Target, a STAS/SEC14 domain-containing protein from Pirellulaceae: MVKLSVQQLEHSDYLEFICSGDSVPGDWEELVEVVLQECQRTGKSAVLVDGLNVSTPMDNMTRYRVGLLVAEKFGPSYKIAALTPREHINFFWETVAHNRGAKVKTASDRDTLVTWLREAE

Starting binder, a 72-residue minibinder: MSEDYAVPDAMIEVDGEIYFLIVRYEEGELRAYLMGPGENPEEVELDDAARRALFEGDEATVAHFKEYIRRQ

Computed backbone of the complex, before any changes:
């Protein structure tokens, strides 16, 4: 049973995934696959995941698994930004992914993330 | 060496409890942190033994920090 609600929005230079509700085990891992498939379909390599309306933060086990998956699936080829409530940020998933070569950033401010996504490679 | 610091984090189980190790470069220094499933990272010392374990690889690293956790 999937409780995470995900709405996709395509911008000219990045994909956006708007998440809300409560997640159940496996929802975030499944989202990683969806994001990869949509990047491949559209040719976009910049992604914003908006989690401001997610009720339950990932626990650290999920953060670890997601960090590993993001690095494995995206590597340095994609930029993945996570818009996250300030009180839910501990940087763990980002650190795991970054240590393995991924280009990732977490913040509670949308403009910071969109600016970062648009920075030249 | 192209892989001299390729494995800076680990999942470590001690007596049924799960811990996570993160190693990061911060301000030109290598720093290590431990955390539980619902806990924020807390810095731990990277003495010479810990640094040797990190260099030796994943099994040595897990063994070193298991021992560290048990002594706390």
């Amino acid at each position: 049973m999937v409780k995470l609600s995900v709405q996709q929005l395509e911008h000219s230079d990045y994909l956006e995934f708007i998440c809300s509700g409560d997640s159940v085990p496996g929802d975030w891992e499944e989202l990683v696959e969806v994001v990869l498939q949509e990047c491949q379909r559209t040719g976009k390599s910049a992604v914003l995941v908006d989690g401001l309306n997610v009720s339950t933060p990932m626990d650290n086990m999920t953060r670890y698994r997601v960090g590993l998956l993001v690095a494995e699936k995206f590597g340095p080829s994609y930029k993945i930004a996570a818009l996250t409530p300030r009180e839910h940020i501990n940087f763990f998933w980002e650190t795991v992914a970054h240590n393995r070569g991924a280009k990732v950033k977490t913040a509670s401010d949308r403009d910071t993330l969109v600016t970062w996504l648009r920075e030249a490679e | 060496m192209s892989e001299d610091y390729a494995v800076p984090d680990a999942m470590i189980e001690v007596d049924g409890e799960i811990y996570f190790l993160i190693v990061r470069y911060e301000e030109g220094e290598l720093r290590a942190y431990l955390m539980g499933p619902g806990e924020n990272p807390e810095e731990v010392e990277l003495d010479d033994a810990a640094r040797r374990a990190l260099f030796e690889g994943d099994e040595a690293t897990v063994a070193h920090f298991k021992e560290y956790i048990r002594r706390q």

The site spans two stretches of the target. One holds loop residue Asp59 and helical Asn60, Met61 and Tyr64. The other runs from loop residues Asn90 and Phe91 into a helix bearing Phe92, Glu94, Thr95, Val96, His98, Asn99 and Arg100.

All structures and binding effects here are computed, not measured in a laboratory. Each variant edits the binder and is compared with the parent sequence, the best design up to that point. The starting binder has no reliably modelled position on the target.

Gain, loss or no change from p.Ile18Val/p.Pro37Val?

Result: A predicted gain, and both edits enter the parent sequence. The binder now docks convincingly, with Val18 on its second strand against target Met61. Val37, in a loop, rests against target Asp59 and hydrogen-bonds to Asn60 through its backbone. Replacing proline frees a backbone NH, which may help, but neither edit is tested alone.

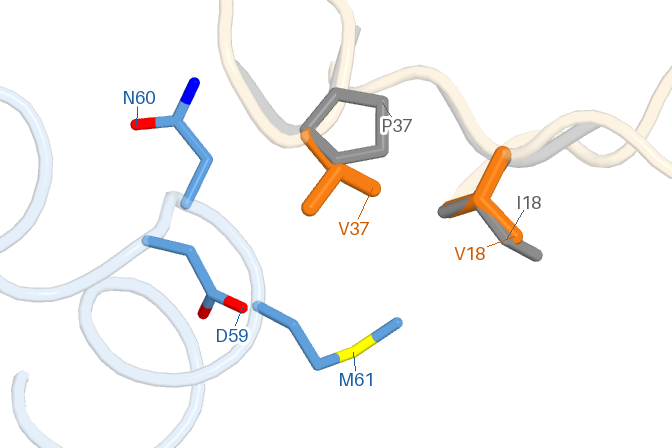
The p.Ile18Val/p.Pro37Val edits beside target Asp59, Asn60 and Met61, with old side chains gray, new ones orange and target residues blue. Throughout, dashed lines are the polar contacts of just the one model drawn; only those that persist from model to model count as bonds in the text.

What does p.Asp9Asn/p.Pro41Leu do to the interaction with the target?

Result: It loosens the predicted interaction sharply. In the parent, Asp9 on the binder's first strand forms a salt bridge with target Arg100, and loop residue Pro41 touches target Asn90. The variant has no dependable placement, and either edit could be responsible.

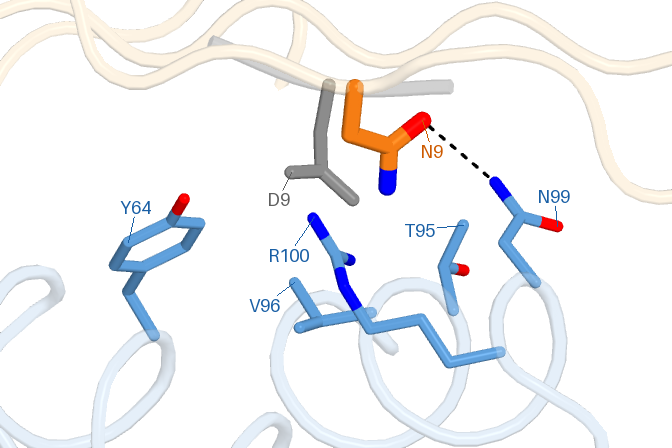
The p.Asp9Asn edit near target Val96, Asn99 and Arg100.

How does p.Asp9Asn alone affect binding strength?

Result: Predicted binding strength falls steeply, so this edit is enough to unsettle the docking. Asparagine is about the size of aspartate but neutral, which suggests that the charge facing target Arg100 is what matters.

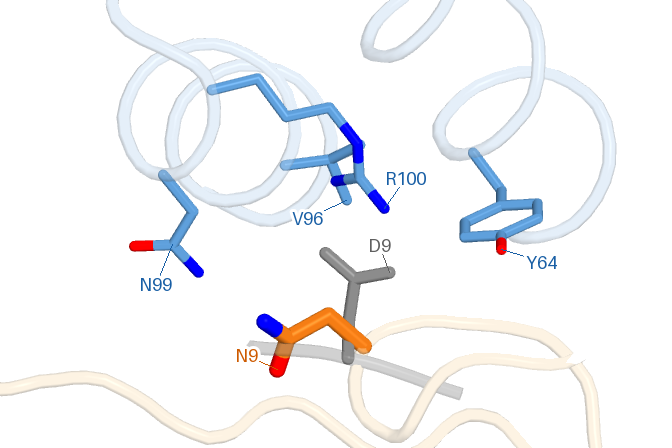
The p.Asp9Asn variant laid onto the parent's pose, near target Asn99 and Arg100.

Is p.Met35Pro/p.Val37Ser a gain, a loss or neither?

Result: A predicted loss, with the docking now uncertain. In the parent, Met35 on the binder's third strand lies against target Asn60 and Phe92. Proline shortens that reach and fits strands poorly, while serine offers target Asp59 less surface than Val37 does. Either could contribute.

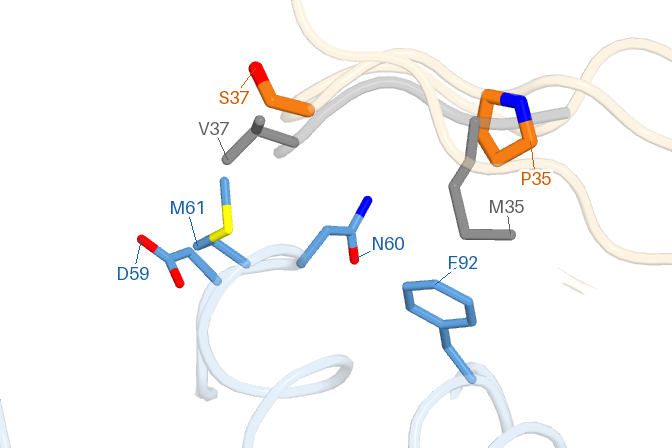
The p.Met35Pro/p.Val37Ser edits near target Asp59, Asn60 and Phe92.

Does p.Asp9Ser tighten or loosen the interaction?

Result: The modelled interaction loosens, and the binder finds no clear placement. Serine can hydrogen-bond but, like asparagine, cannot form a salt bridge with target Arg100. Polarity alone seems insufficient here.

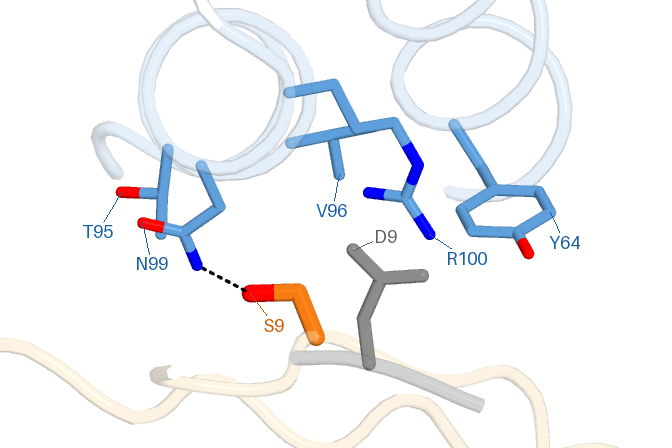
The p.Asp9Ser edit near target Val96, Asn99 and Arg100.

What is the impact of p.Phe20Val/p.Val37Ala on binding strength?

Result: Predicted binding strength drops sharply, and no reliable docking remains. The parent's Phe20, on the second strand, nestles among target Asn60, Met61, Tyr64 and Phe92. Valine probably cannot fill this largely hydrophobic patch, though trimming Val37 beside target Asp59 may share the blame.

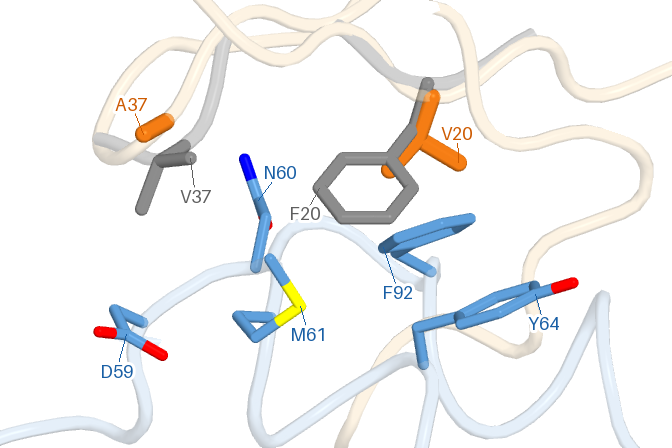
The p.Phe20Val/p.Val37Ala variant laid onto the parent's pose, near target Asp59, Asn60, Met61, Tyr64 and Phe92.

Gain, loss or no change from p.Pro8Ala?

Result: A computed gain, and Ala8 joins the parent sequence. Pro8 sits against target Asn99, whereas alanine only grazes Thr95 and Asn99. Nearby, however, binder Ala6 gains contact with target Thr95 and His98. Removing proline's rigid ring may let the first strand settle along the helix.

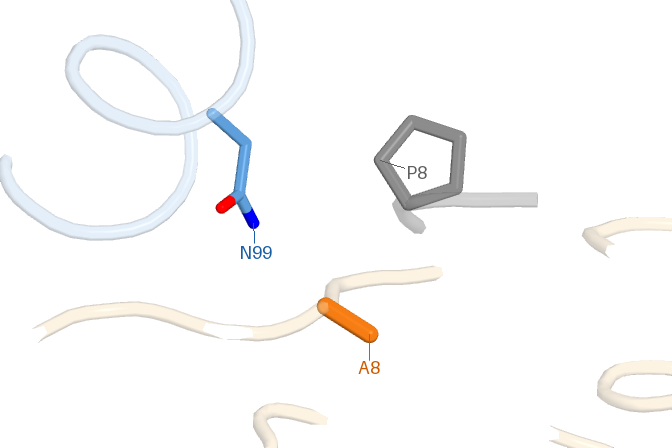
The p.Pro8Ala edit beside target Asn99.

What happens to the interaction with p.Asp9Val/p.Leu21Phe?

Result: It loosens in the prediction. The parent's Asp9 touches target Val96, hydrogen-bonds to Asn99 and pairs with Arg100. Val9 trades the polar bonds for packing against Tyr64, Phe92, Thr95, Val96 and Asn99.

On the binder's second strand, Phe21 loses Leu21's faint contact with target Phe92, and binder Ala6 also loses its hold. The extra packing apparently cannot make up for these combined losses.

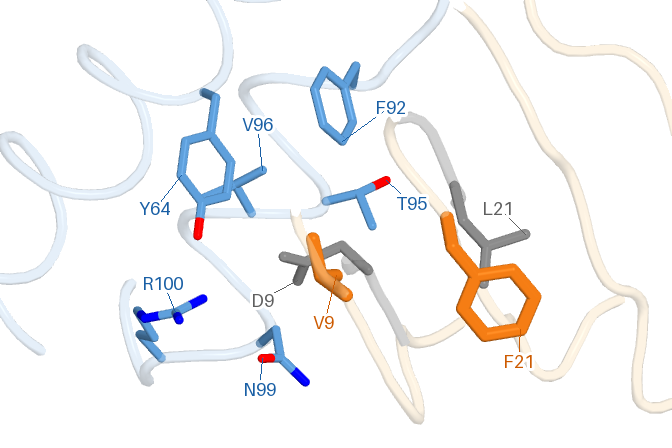
The p.Asp9Val/p.Leu21Phe edits near target Tyr64, Phe92, Asn99 and Arg100.

How does binding strength respond to p.Ile22Met?

Result: Predicted binding strength increases greatly, and Met22 is carried forward. Ile22, on the second strand, meets target Phe92 and Thr95. Methionine keeps those contacts and adds Phe91, while binder Arg24 gains a salt bridge with target Glu94. The longer, unbranched side chain probably molds better to the aromatic rings.

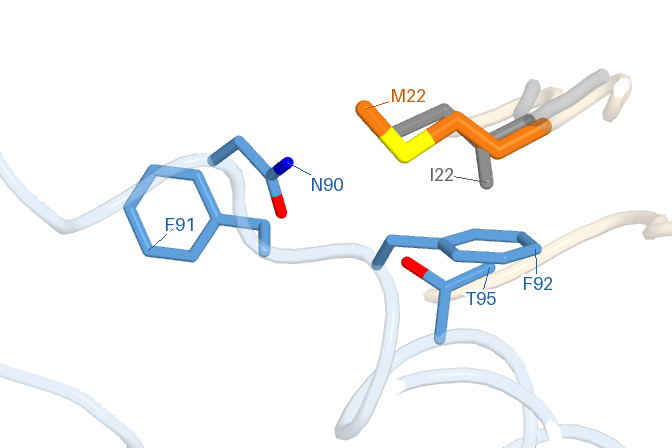
The p.Ile22Met edit beside target Phe91, Phe92 and Thr95.

Does p.Val37Ala/p.Glu39His bring a gain, a loss or no change?

Result: A predicted loss. Ala37 keeps the backbone-to-backbone bond with target Asn60, but gives up valine's other hydrogen bonding there and its contact with Asp59. In the same loop, His39 retains Glu39's backbone bond to Asn60. The contacts point toward position 37, though the edits are not separated.

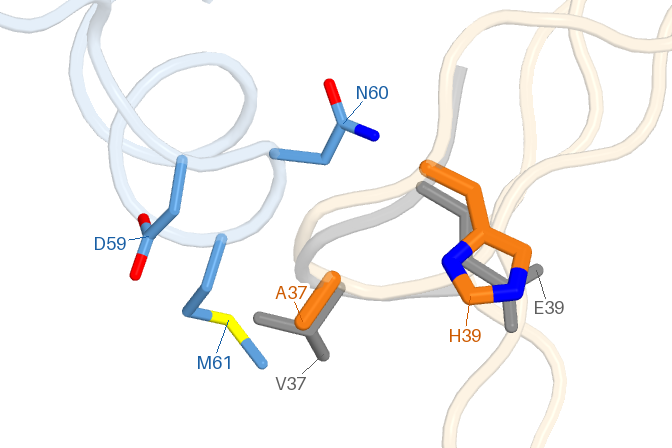
The p.Val37Ala/p.Glu39His edits near target Asp59, Asn60 and Met61.

What does p.Val23Lys do to the interaction?

Result: It greatly loosens the modelled interaction. Both residues, on the binder's second strand, merely brush target Thr95, so contacts do not explain this. Valine suits strands, and a charged replacement might disturb the binder's own fold.

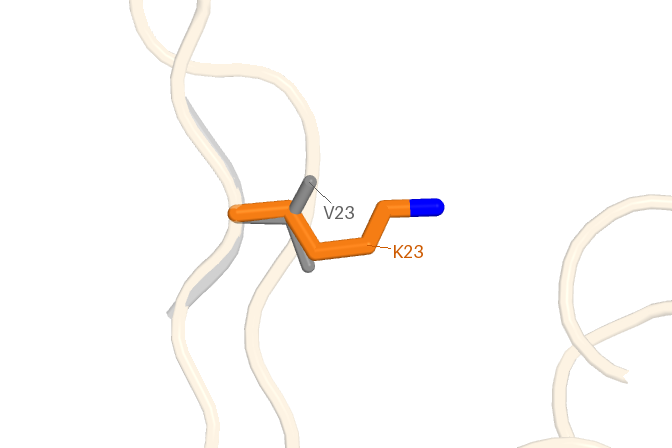
The p.Val23Lys edit, with no target residue close enough to draw.

What impact does p.Ala8Asp have on binding strength?

Result: Predicted binding strength is essentially unaffected, and the parent keeps Ala8. Aspartate skims target Thr95 and Asn99 just as alanine does. The charge appears tolerated here but finds no partner.

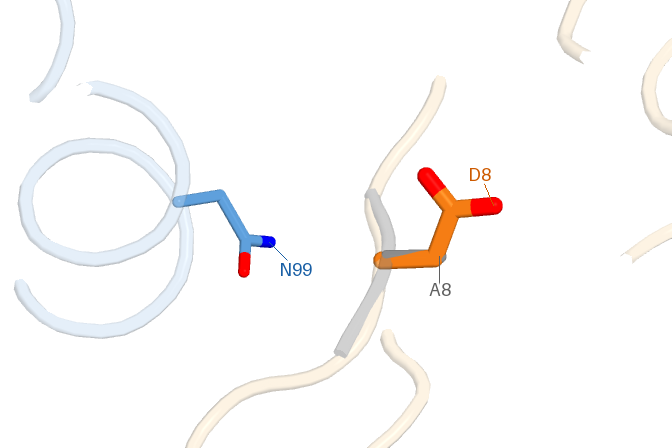
The p.Ala8Asp edit beside target Asn99.

Gain, loss or no change from p.Ala32Pro/p.Met35Pro?

Result: A large predicted loss. Binder position 32 makes no lasting contact with the target either way. Pro35 still meets target Phe92 but loses methionine's contact with Asn60. Both prolines fall in the third strand, where they may disrupt the sheet's hydrogen bonding.

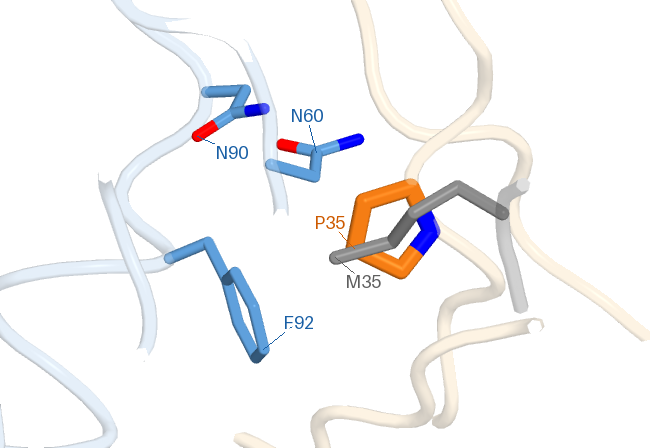
The p.Met35Pro edit near target Asn60, Asn90 and Phe92.

Is the interaction tighter, looser or unchanged with p.Ala8Val?

Result: It is predicted to be looser. Valine makes the same glancing contacts with target Thr95 and Asn99, leaving the decline unexplained. Since alanine and aspartate fare better than valine or proline, this position may dislike bulk close to the backbone.

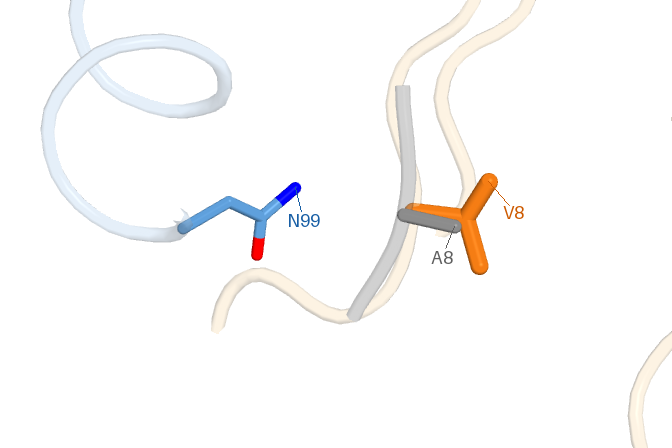
The p.Ala8Val edit beside target Asn99.

How does p.Asp9Gln/p.Phe20Glu affect binding strength?

Result: Expected binding strength decreases sharply, and the binder has no convincing placement. Glutamine removes the charge facing target Arg100, while glutamate puts a charge where Phe20 meets target Met61, Tyr64 and Phe92. Both look unfavorable, but their shares are unknown.

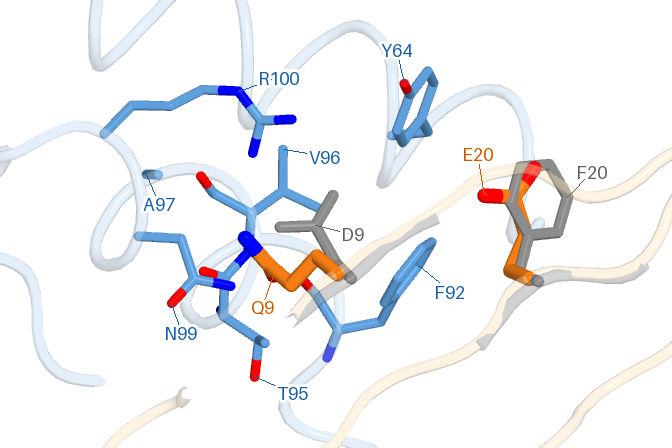
The p.Asp9Gln/p.Phe20Glu variant laid onto the parent's pose, near target Tyr64, Phe92, Asn99 and Arg100.

Is p.Met35Asn a gain, a loss or neither?

Result: A large computed loss. Asparagine loses contact with target Phe92 and only just reaches Asn60. It is shorter and more polar than methionine, which suggests that this position needs a long, nonpolar side chain to span the two.

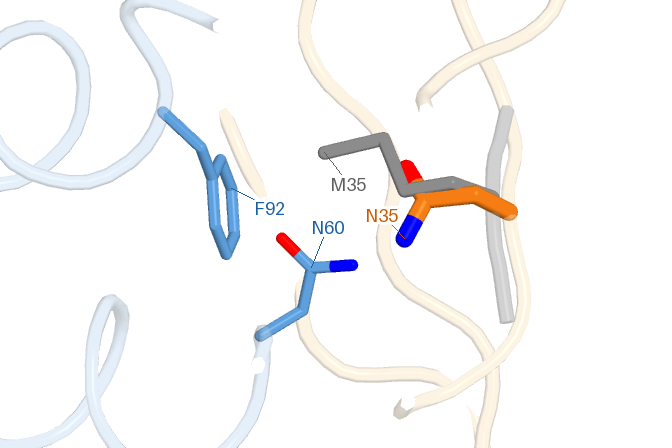
The p.Met35Asn edit near target Asn60 and Phe92.

The best design overall carries p.Pro8Ala/p.Ile18Val/p.Ile22Met/p.Pro37Val. It is predicted to bind far better than the starting binder, with a confidently modelled interface.

Final binder: MSEDYAVADAMIEVDGEVYFLMVRYEEGELRAYLMGVGENPEEVELDDAARRALFEGDEATVAHFKEYIRRQ

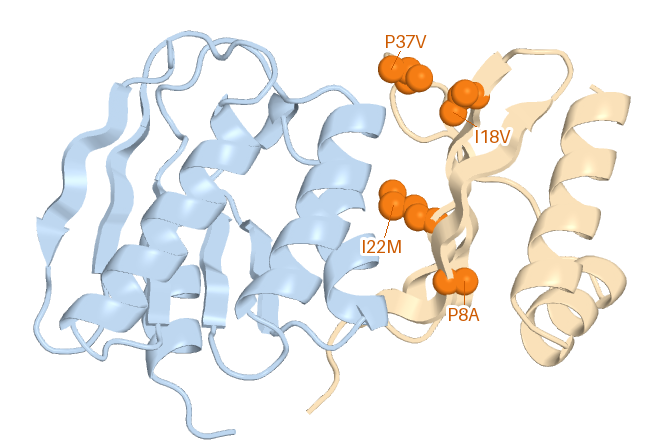
The whole final complex, with the target pale blue, the binder pale orange and the side chains that differ from the start as orange spheres.

Against this target, the predictions favor a hydrophobic center bordered by polar bonds. Binder Met22 covers target Phe91, Phe92 and Thr95, and Met35 spans Asn60 and Phe92, so both positions seem to want long, flexible, nonpolar side chains. Binder Phe20 and Met11 cover target Met61 and Tyr64. A large aromatic looks desirable at position 20, although it is only ever edited alongside another residue.

At the edges, the predictions favor aspartate at binder position 9 facing target Arg100, with Arg24 paired to Glu94. They also favor binder Val37 beside target Asp59, in a loop whose backbone bonds to Asn60. Alanine or aspartate suits position 8, on a strand where Ala6 meets target Thr95 and His98 and the Val7 backbone bonds to Asn99.

The predictions argue against neutralizing binder Asp9, shrinking Phe20, Met35 or Val37, and putting proline in the third strand. They also disfavor proline or valine at position 8 and lysine at position 23, a reminder that residues at the fringe of the interface can still matter.